# Swapping side chains on a minibinder for a DUF2760 protein

The target is a DUF2760 domain-containing protein from Chromatiaceae.

Target sequence: MAAPEPPLSRRIRLALKQAWRILVGPRPDAALELQQAHDQNARRGGQDAALQLLALLQREGRLVDFLQQDIADSDDATLGASARIVHNGCRRVLDEHLPLAPICQAPEGTRITLEPGFDANRLRPSGALVGEPPFTGTLIHPGWEVRAVRLPAPTPGHDPRIIAAAEVEL

Starting binder: MEELLEIMKELIKVVAPKNRFYSALLRDAYRLVKNADDDDDDEIIDLYFDAFLHLYKKYLKKDAKKLKEIFKEFRR

Here is the predicted structure of the unmutated complex.
Amino acid sequence: MAAPEPPLSRRIRLALKQAWRILVGPRPDAALELQQAHDQNARRGGQDAALQLLALLQREGRLVDFLQQDIADSDDATLGASARIVHNGCRRVLDEHLPLAPICQAPEGTRITLEPGFDANRLRPSGALVGEPPFTGTLIHPGWEVRAVRLPAPTPGHDPRIIAAAEVEL
Amino acid sequence: MEELLEIMKELIKVVAPKNRFYSALLRDAYRLVKNADDDDDDEIIDLYFDAFLHLYKKYLKKDAKKLKEIFKEFRR
């Protein structure tokens, strides 16, 4: 003899109790506060990553020092020699943390055919677009794509707005 | 090597009040020479010597023949 199913009235009460839990879950203002906290945290994470990259470029290439100087009074030879040091250091940062590759492998000047459905985010046609794809044109810049993002974890207790500490010689 | 470090200190003293970026590069060059290691990249060393020579000529307005000889000895 199978056990009887619960009475219909009990099944209805259980269903209403579970519907009540769904309906009276977190208050709407609490849910909005949680969403706003998530959005703020994501924005701060992106800002901190940008500041971290600036700190890396300053540490390895002195990029901020270079950009903050008035170069109008510098002679070309001295400026060129110093700029090669900045270039070397900044290249190391990109190679280590944000390695780049061209989007298109073909040399500049190569004739390229843009097939129907080409990805406009990767290949940007310019000039007089006539008719329908396929379009044929000349590759004038291969584009750049970041192959990986390898930023170090934030240091606990570090203020990311301090991209380079002041240096005091004792 | 002490002679090279003293020339670098002299140049840093002259440049520091005049250009913050160049004095920072000269201090980097000073640390590179002071802490020289066989594992140091020759390309980086050459970049700093080239910048140092230009700054030496610009700010001390001296012939660089002796300085170039000192660099050759440092390079081994």

Every structure and every effect on binding here is computed by a model rather than measured.

## F21S

What happens when serine replaces the binder's F21, a helix 2 residue that rests against the target's D65, F66, Q69, S82 and V86?

The design ranks worse, so the starting binder remains the baseline. The model cannot place the variant with confidence. Serine is probably too small and polar to cover the surface the ring occupied.

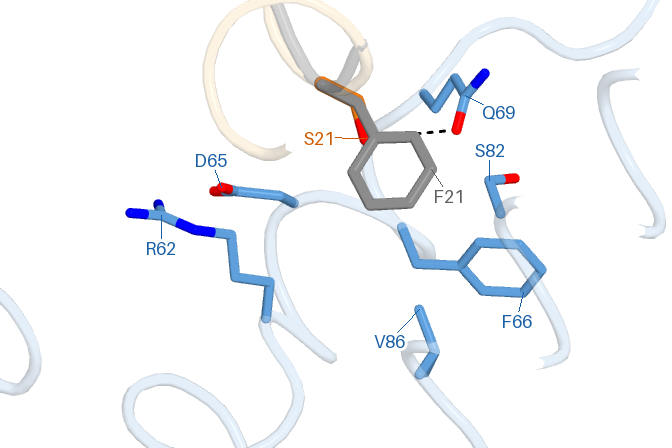
F21S, with the old side chain in gray, the new one in orange, and target residues R62, D65, F66, Q69, S82 and V86 in blue. Only one of the repeated predictions is pictured each time, with dashes for its possible hydrogen bonds; some don't hold up in repeat predictions, and the text doesn't count them.

## Y22N

Next door, the binder's Y22 hydrogen-bonds to the target's S74 and leans on T78 and S82. How does asparagine fare here?

The swap is computed to be unfavorable and is dropped. No reliable arrangement of the complex emerges. Asparagine can form hydrogen bonds, but it likely lacks the reach and broad face that tyrosine offers.

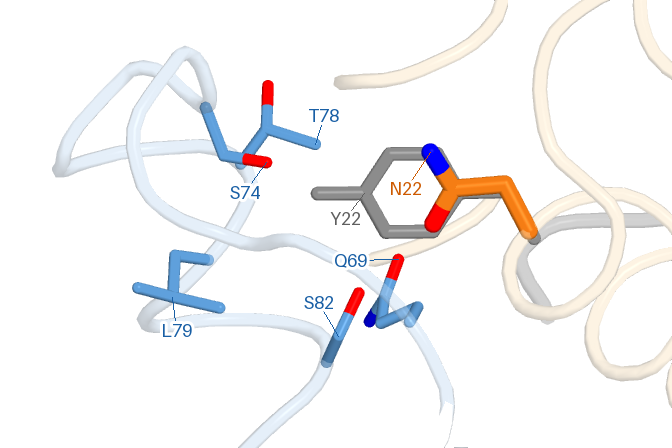
Y22N beside target residues Q69, S74, T78, L79 and S82.

## R20F and Y48H

The binder's R20, in helix 2, has no lasting contact with the target, while its Y48, in helix 3, touches the target's I85. What do phenylalanine at 20 and histidine at 48 do?

The modelled interface improves, and both swaps enter the baseline. F20 lies against the target's D65, Q68 and Q69, with a backbone hydrogen bond to Q69, and H48 still meets I85. The binder's N19 trades its hydrogen bond to Q69 for packing, and its E43 gains one to the target's N88. The added aromatic contact is a plausible cause, though the swaps arrive together.

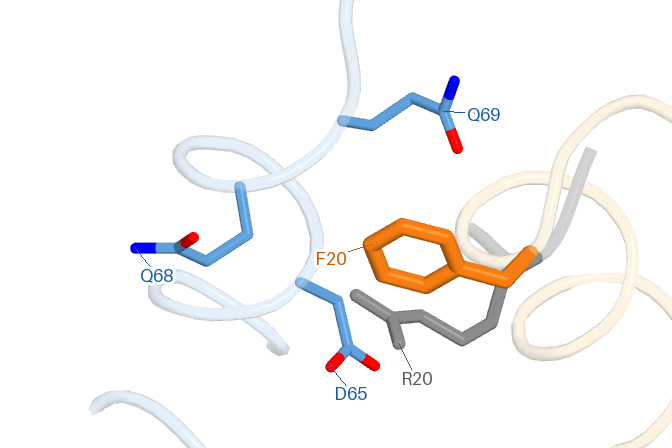
R20F with target residues D65, Q68 and Q69.

## F21Y, A24R and L47M

Binder residue F21 occupies the patch around the target's F66 and V86, A24 touches the target's R62, and L47 in helix 3 meets the target's R84 and N88. What if they become tyrosine, arginine and methionine?

This design ranks far worse and is discarded, with no dependable placement. A hydroxyl at 21 may be costly to bury, and arginine at 24 may crowd and repel R62, but neither effect is isolated.

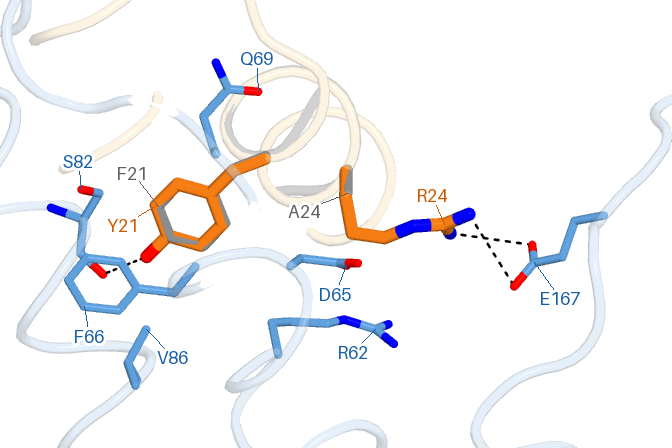
F21Y and A24R among target residues including R62, F66, V86 and E167.

## F21G and L55Q

How does the binder respond to glycine in place of F21, on that same patch, and glutamine in place of L55, which touches the target's T78 from helix 3?

It is predicted to bind much more weakly, and the baseline stands. The model is unsure where it sits. Glycine removes the ring and tends to loosen helices, while glutamine makes a greasy contact polar, so both could contribute.

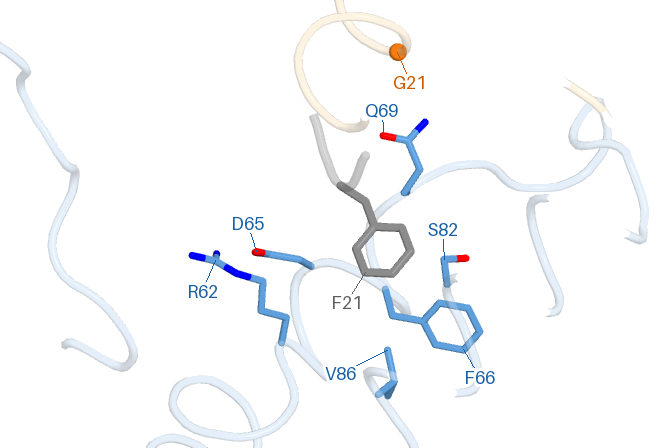
F21G laid onto the earlier design's pose, with target residues including F66, Q69 and V86.

## K58E

In helix 3, the binder's K58 forms a salt bridge with the target's D75. What comes of reversing its charge?

The design ranks better, and E58 is carried forward. The glutamate sits near the like-charged D75 but hydrogen-bonds to the target's T78, while the binder's Y22 loses its bond to the target's S74. The new bond may outweigh a salt bridge weakened by surrounding water, although the contacts do not fully explain the gain.

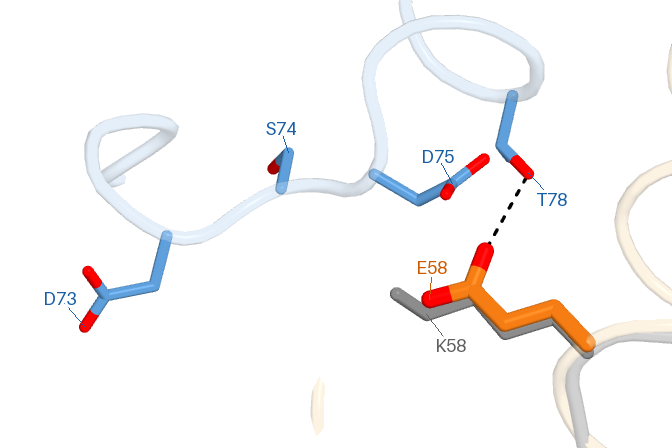
K58E near target residues D73, S74, D75 and T78.

## F20R, Y22H and D28Q

Along binder helix 2, F20 covers the target's D65, Q68 and Q69, Y22 rests on the target's T78 and S82, and D28 forms a salt bridge with the target's R62. What follows from arginine, histidine and glutamine, respectively?

By the model, this design is far less likely to bind, and none of the swaps is kept. Its position on the target is uncertain. Removing one ring, shrinking another and neutralizing a charge probably takes too much support from this helix.

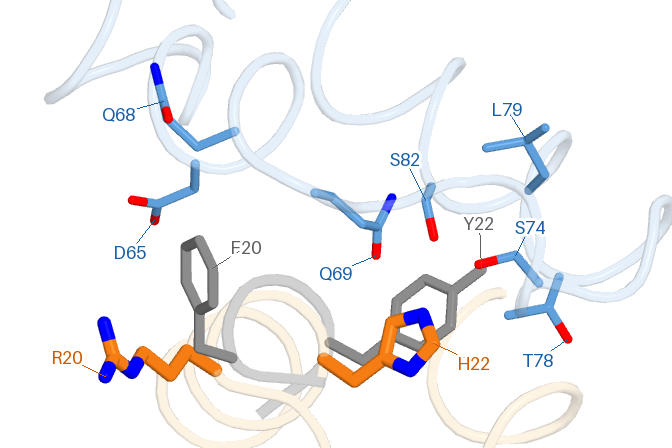
Y22H and F20R with target residues including D65, Q69, T78 and S82.

## L47F

The binder's L47 now touches the target's N88. How does phenylalanine compare?

The modelled interface deteriorates, so leucine stays. F47 meets the same N88, leaving no clear explanation in the contacts. Perhaps a rigid ring fits this polar surface less comfortably.

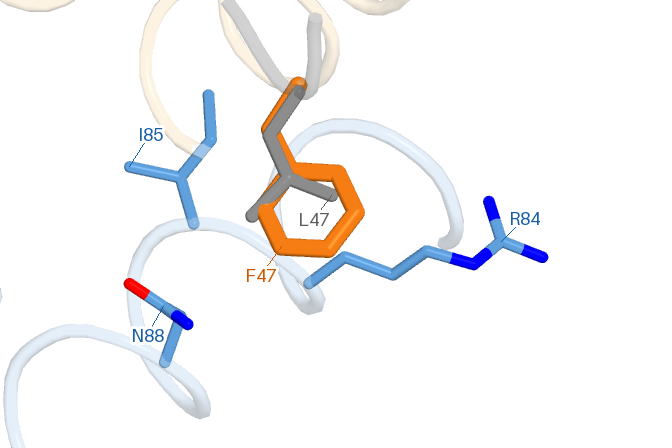
L47F beside target residues R84, I85 and N88.

## R27F, I44L and L55I

In binder helix 2, R27 forms a salt bridge with the target's E169. In helix 3, I44 and L55 touch the target's R92 and T78, respectively. What happens with phenylalanine at 27, leucine at 44 and isoleucine at 55?

The combination is computed to be favorable and becomes the baseline. F27 has no persistent partner, L44 only grazes the target's N88 and R92, and I55 just brushes T78. Elsewhere, the binder's Y22 settles against the target's S74 and regains its hydrogen bond, and the binder's H54 adds a backbone hydrogen bond to T78. The benefit may therefore be indirect, through a shift in how the helices sit, and no single swap can claim it.

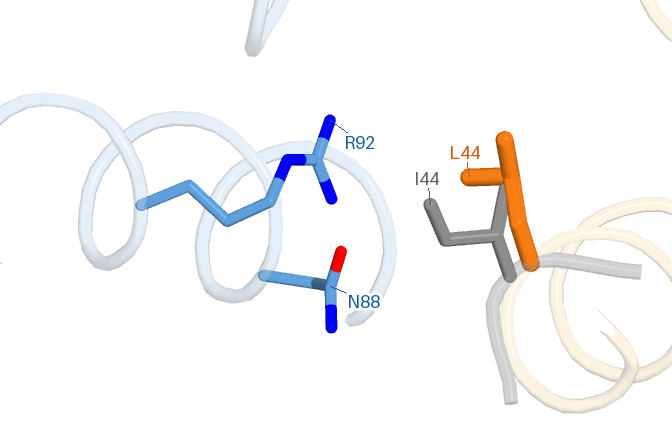
I44L with target residues N88 and R92.

## A24S and D28L

The binder's A24 and D28 both touch the target's R62, with D28 also pairing with its charge. What do serine at 24 and leucine at 28 bring?

Predicted binding is weaker, and the baseline is unchanged. S24 hydrogen-bonds to the target's D65, and L28 touches R62 without a salt bridge. The binder's Y22 loses hold of the target's S74, and the binder's R31 no longer sits near R62. The lost salt bridge and S74 contacts plausibly outweigh the gains.

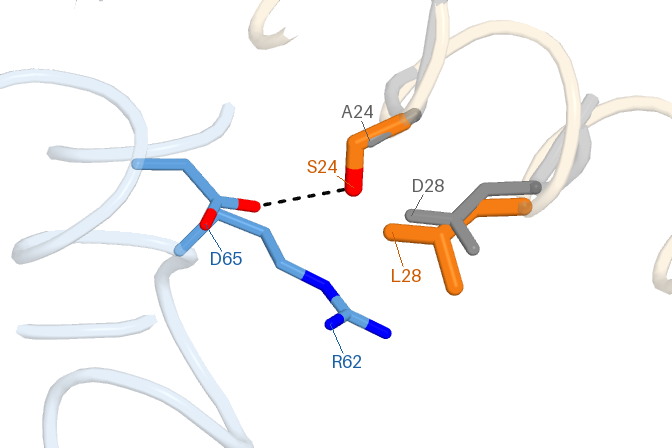
A24S and D28L with target residues R62 and D65.

## E43W, D50V and H54F

On binder helix 3, E43 skims the target's N88, D50 skims the target's A81 and R84, and H54 lies on the target's A77, T78 and A81. What if they become the more hydrophobic tryptophan, valine and phenylalanine?

The design ranks worse and is set aside. W43 rests on N88, V50 hardly reaches A81, F54 keeps histidine's contacts, and the binder's L47 picks up the target's I85. These contacts do not account for the decline.

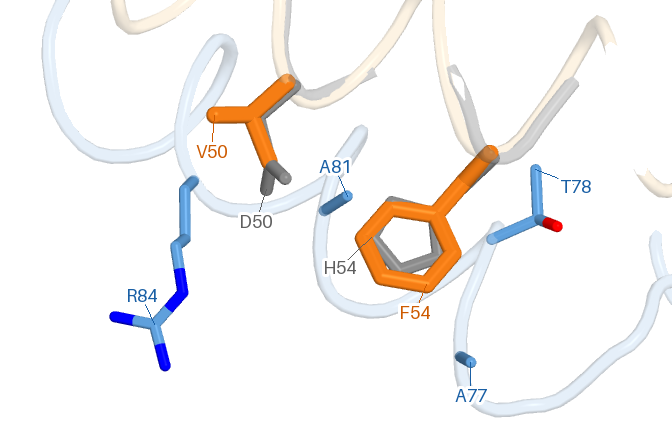
H54F and D50V near target residues A77, T78, A81 and R84.

## N19E, Y22F and D28N

The binder's loop residue N19 touches the target's Q69, its Y22 hydrogen-bonds to the target's S74, and its D28 pairs with the target's R62. How do glutamate, phenylalanine and asparagine fare in their places?

The modelled interface deteriorates sharply, and all three are dropped. E19 hydrogen-bonds to Q69, F22 contacts the target's Q69, S74, T78, L79 and S82, and N28 hydrogen-bonds to R62. Losing the tyrosine hydroxyl and the salt bridge may cost more than the wider packing returns, and E19 adds negative charge near an acidic stretch of the target.

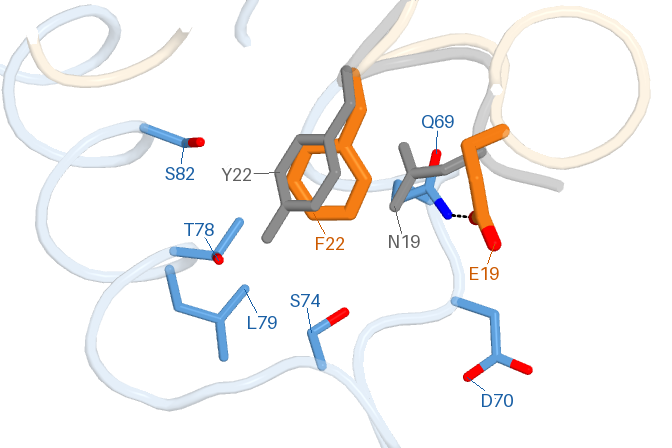
Y22F and N19E with target residues Q69, D70, S74, T78, L79 and S82.

## L47M

What does methionine alone do at binder position 47, where leucine touches the target's N88?

The ranking is essentially unchanged, and the baseline keeps leucine. M47 reaches the target's R84 as well as N88, so a flexible chain of similar size seems tolerated. This suggests that F21Y, A24R or both drove the earlier decline involving L47M, though the baseline has since changed.

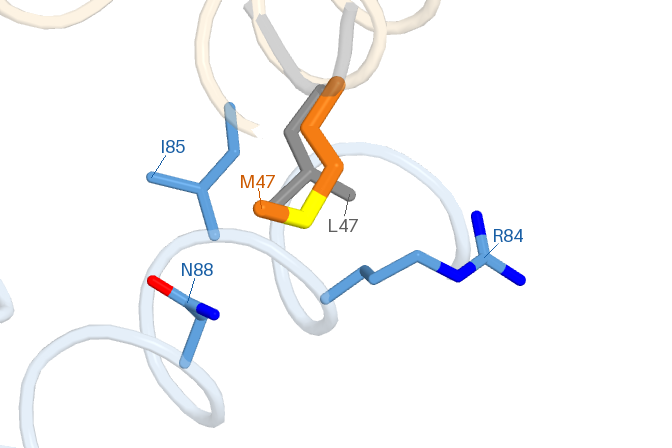
L47M beside target residues R84, I85 and N88.

## L25I and L47W

From helix 2, the binder's L25 presses on the target's S82 and I85, while the binder's L47 meets the target's N88. What is the effect of isoleucine at 25 and tryptophan at 47?

The pair is computed to be strongly unfavorable and is not kept. I25 retains I85 but loses S82, and W47 touches the target's R84 and N88. The binder's D50 gains a salt bridge to R84 and its I55 settles on the target's T78, but its F21 loses a backbone hydrogen bond to the target's Q69. Altered branching at 25, bulk at 47 or both may unseat helix 2.

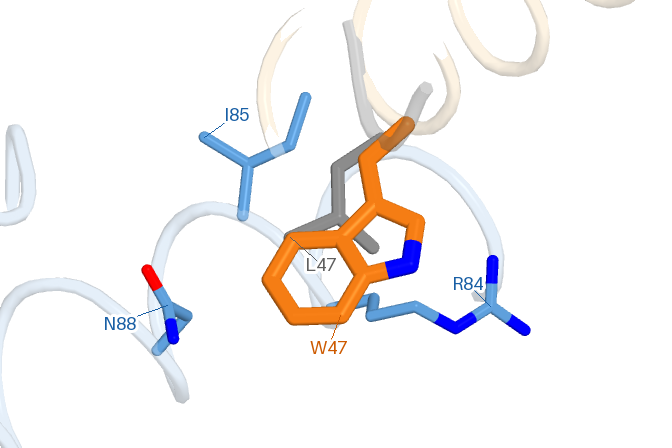
L47W with target residues R84, I85 and N88.

## H48Y and H54P

The binder's H48 touches the target's I85, and its H54 spans the target's A77, T78 and A81. What happens when 48 returns to tyrosine and 54 becomes proline?

The model makes this design less likely to bind, so both histidines stay. Y48 still meets I85. P54 keeps the T78 contact and backbone hydrogen bond but loses A77 and A81. Proline may also strain helix 3, although its effect cannot be separated from the reversion.

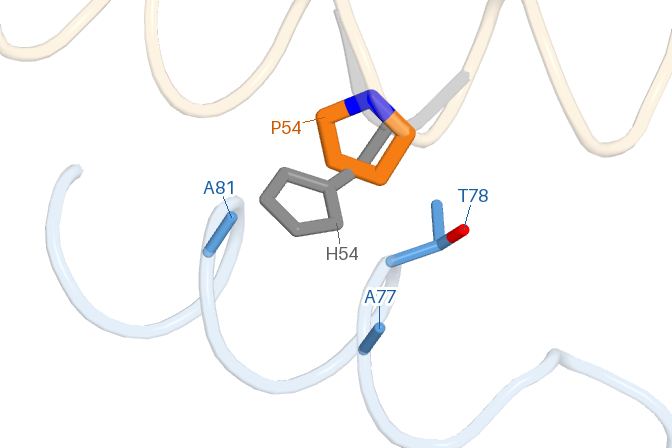
H54P near target residues A77, T78 and A81.

## What this target wants from a binder

The best design carries R20F, R27F, I44L, Y48H, L55I and K58E. It ranks far better than the start, and the model is confident in its interface.

Final sequence: MEELLEIMKELIKVVAPKNFFYSALLFDAYRLVKNADDDDDDELIDLHFDAFLHIYKEYLKKDAKKLKEIFKEFRR

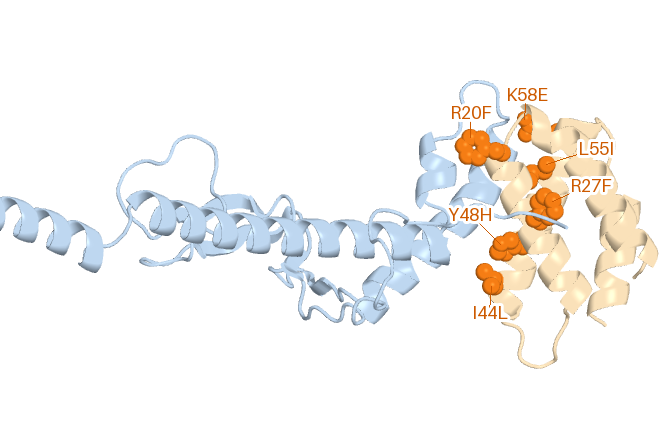
The final complex, with the target in pale blue, the binder in pale orange, and side chains that differ from the start as orange spheres.

The predictions favor an aromatic run on binder helix 2: F20 against the target's D65, Q68 and Q69, F21 on the patch around the target's F66 and V86, and Y22 reaching the target's S74. Single swaps support F21 and Y22, while the case for F20 rests on combinations. Combined swaps likewise point to a small alanine at 24 and an acidic D28 beside the target's R62, and to leucine at 25 against the target's S82 and I85.

On binder helix 3, the model prefers leucine or methionine at 47, and glutamate over lysine at 58, where it bonds to the target's T78. The best design also sets H48 against the target's I85, A51 against the target's A81, and H54 across the target's A77, T78 and A81.

The predictions argue against small polar replacements at binder positions 21 and 22 and aromatic rings at 47. More tentatively, they disfavor removing the charge at 28, placing proline at 54, and making 43, 50 and 54 hydrophobic together.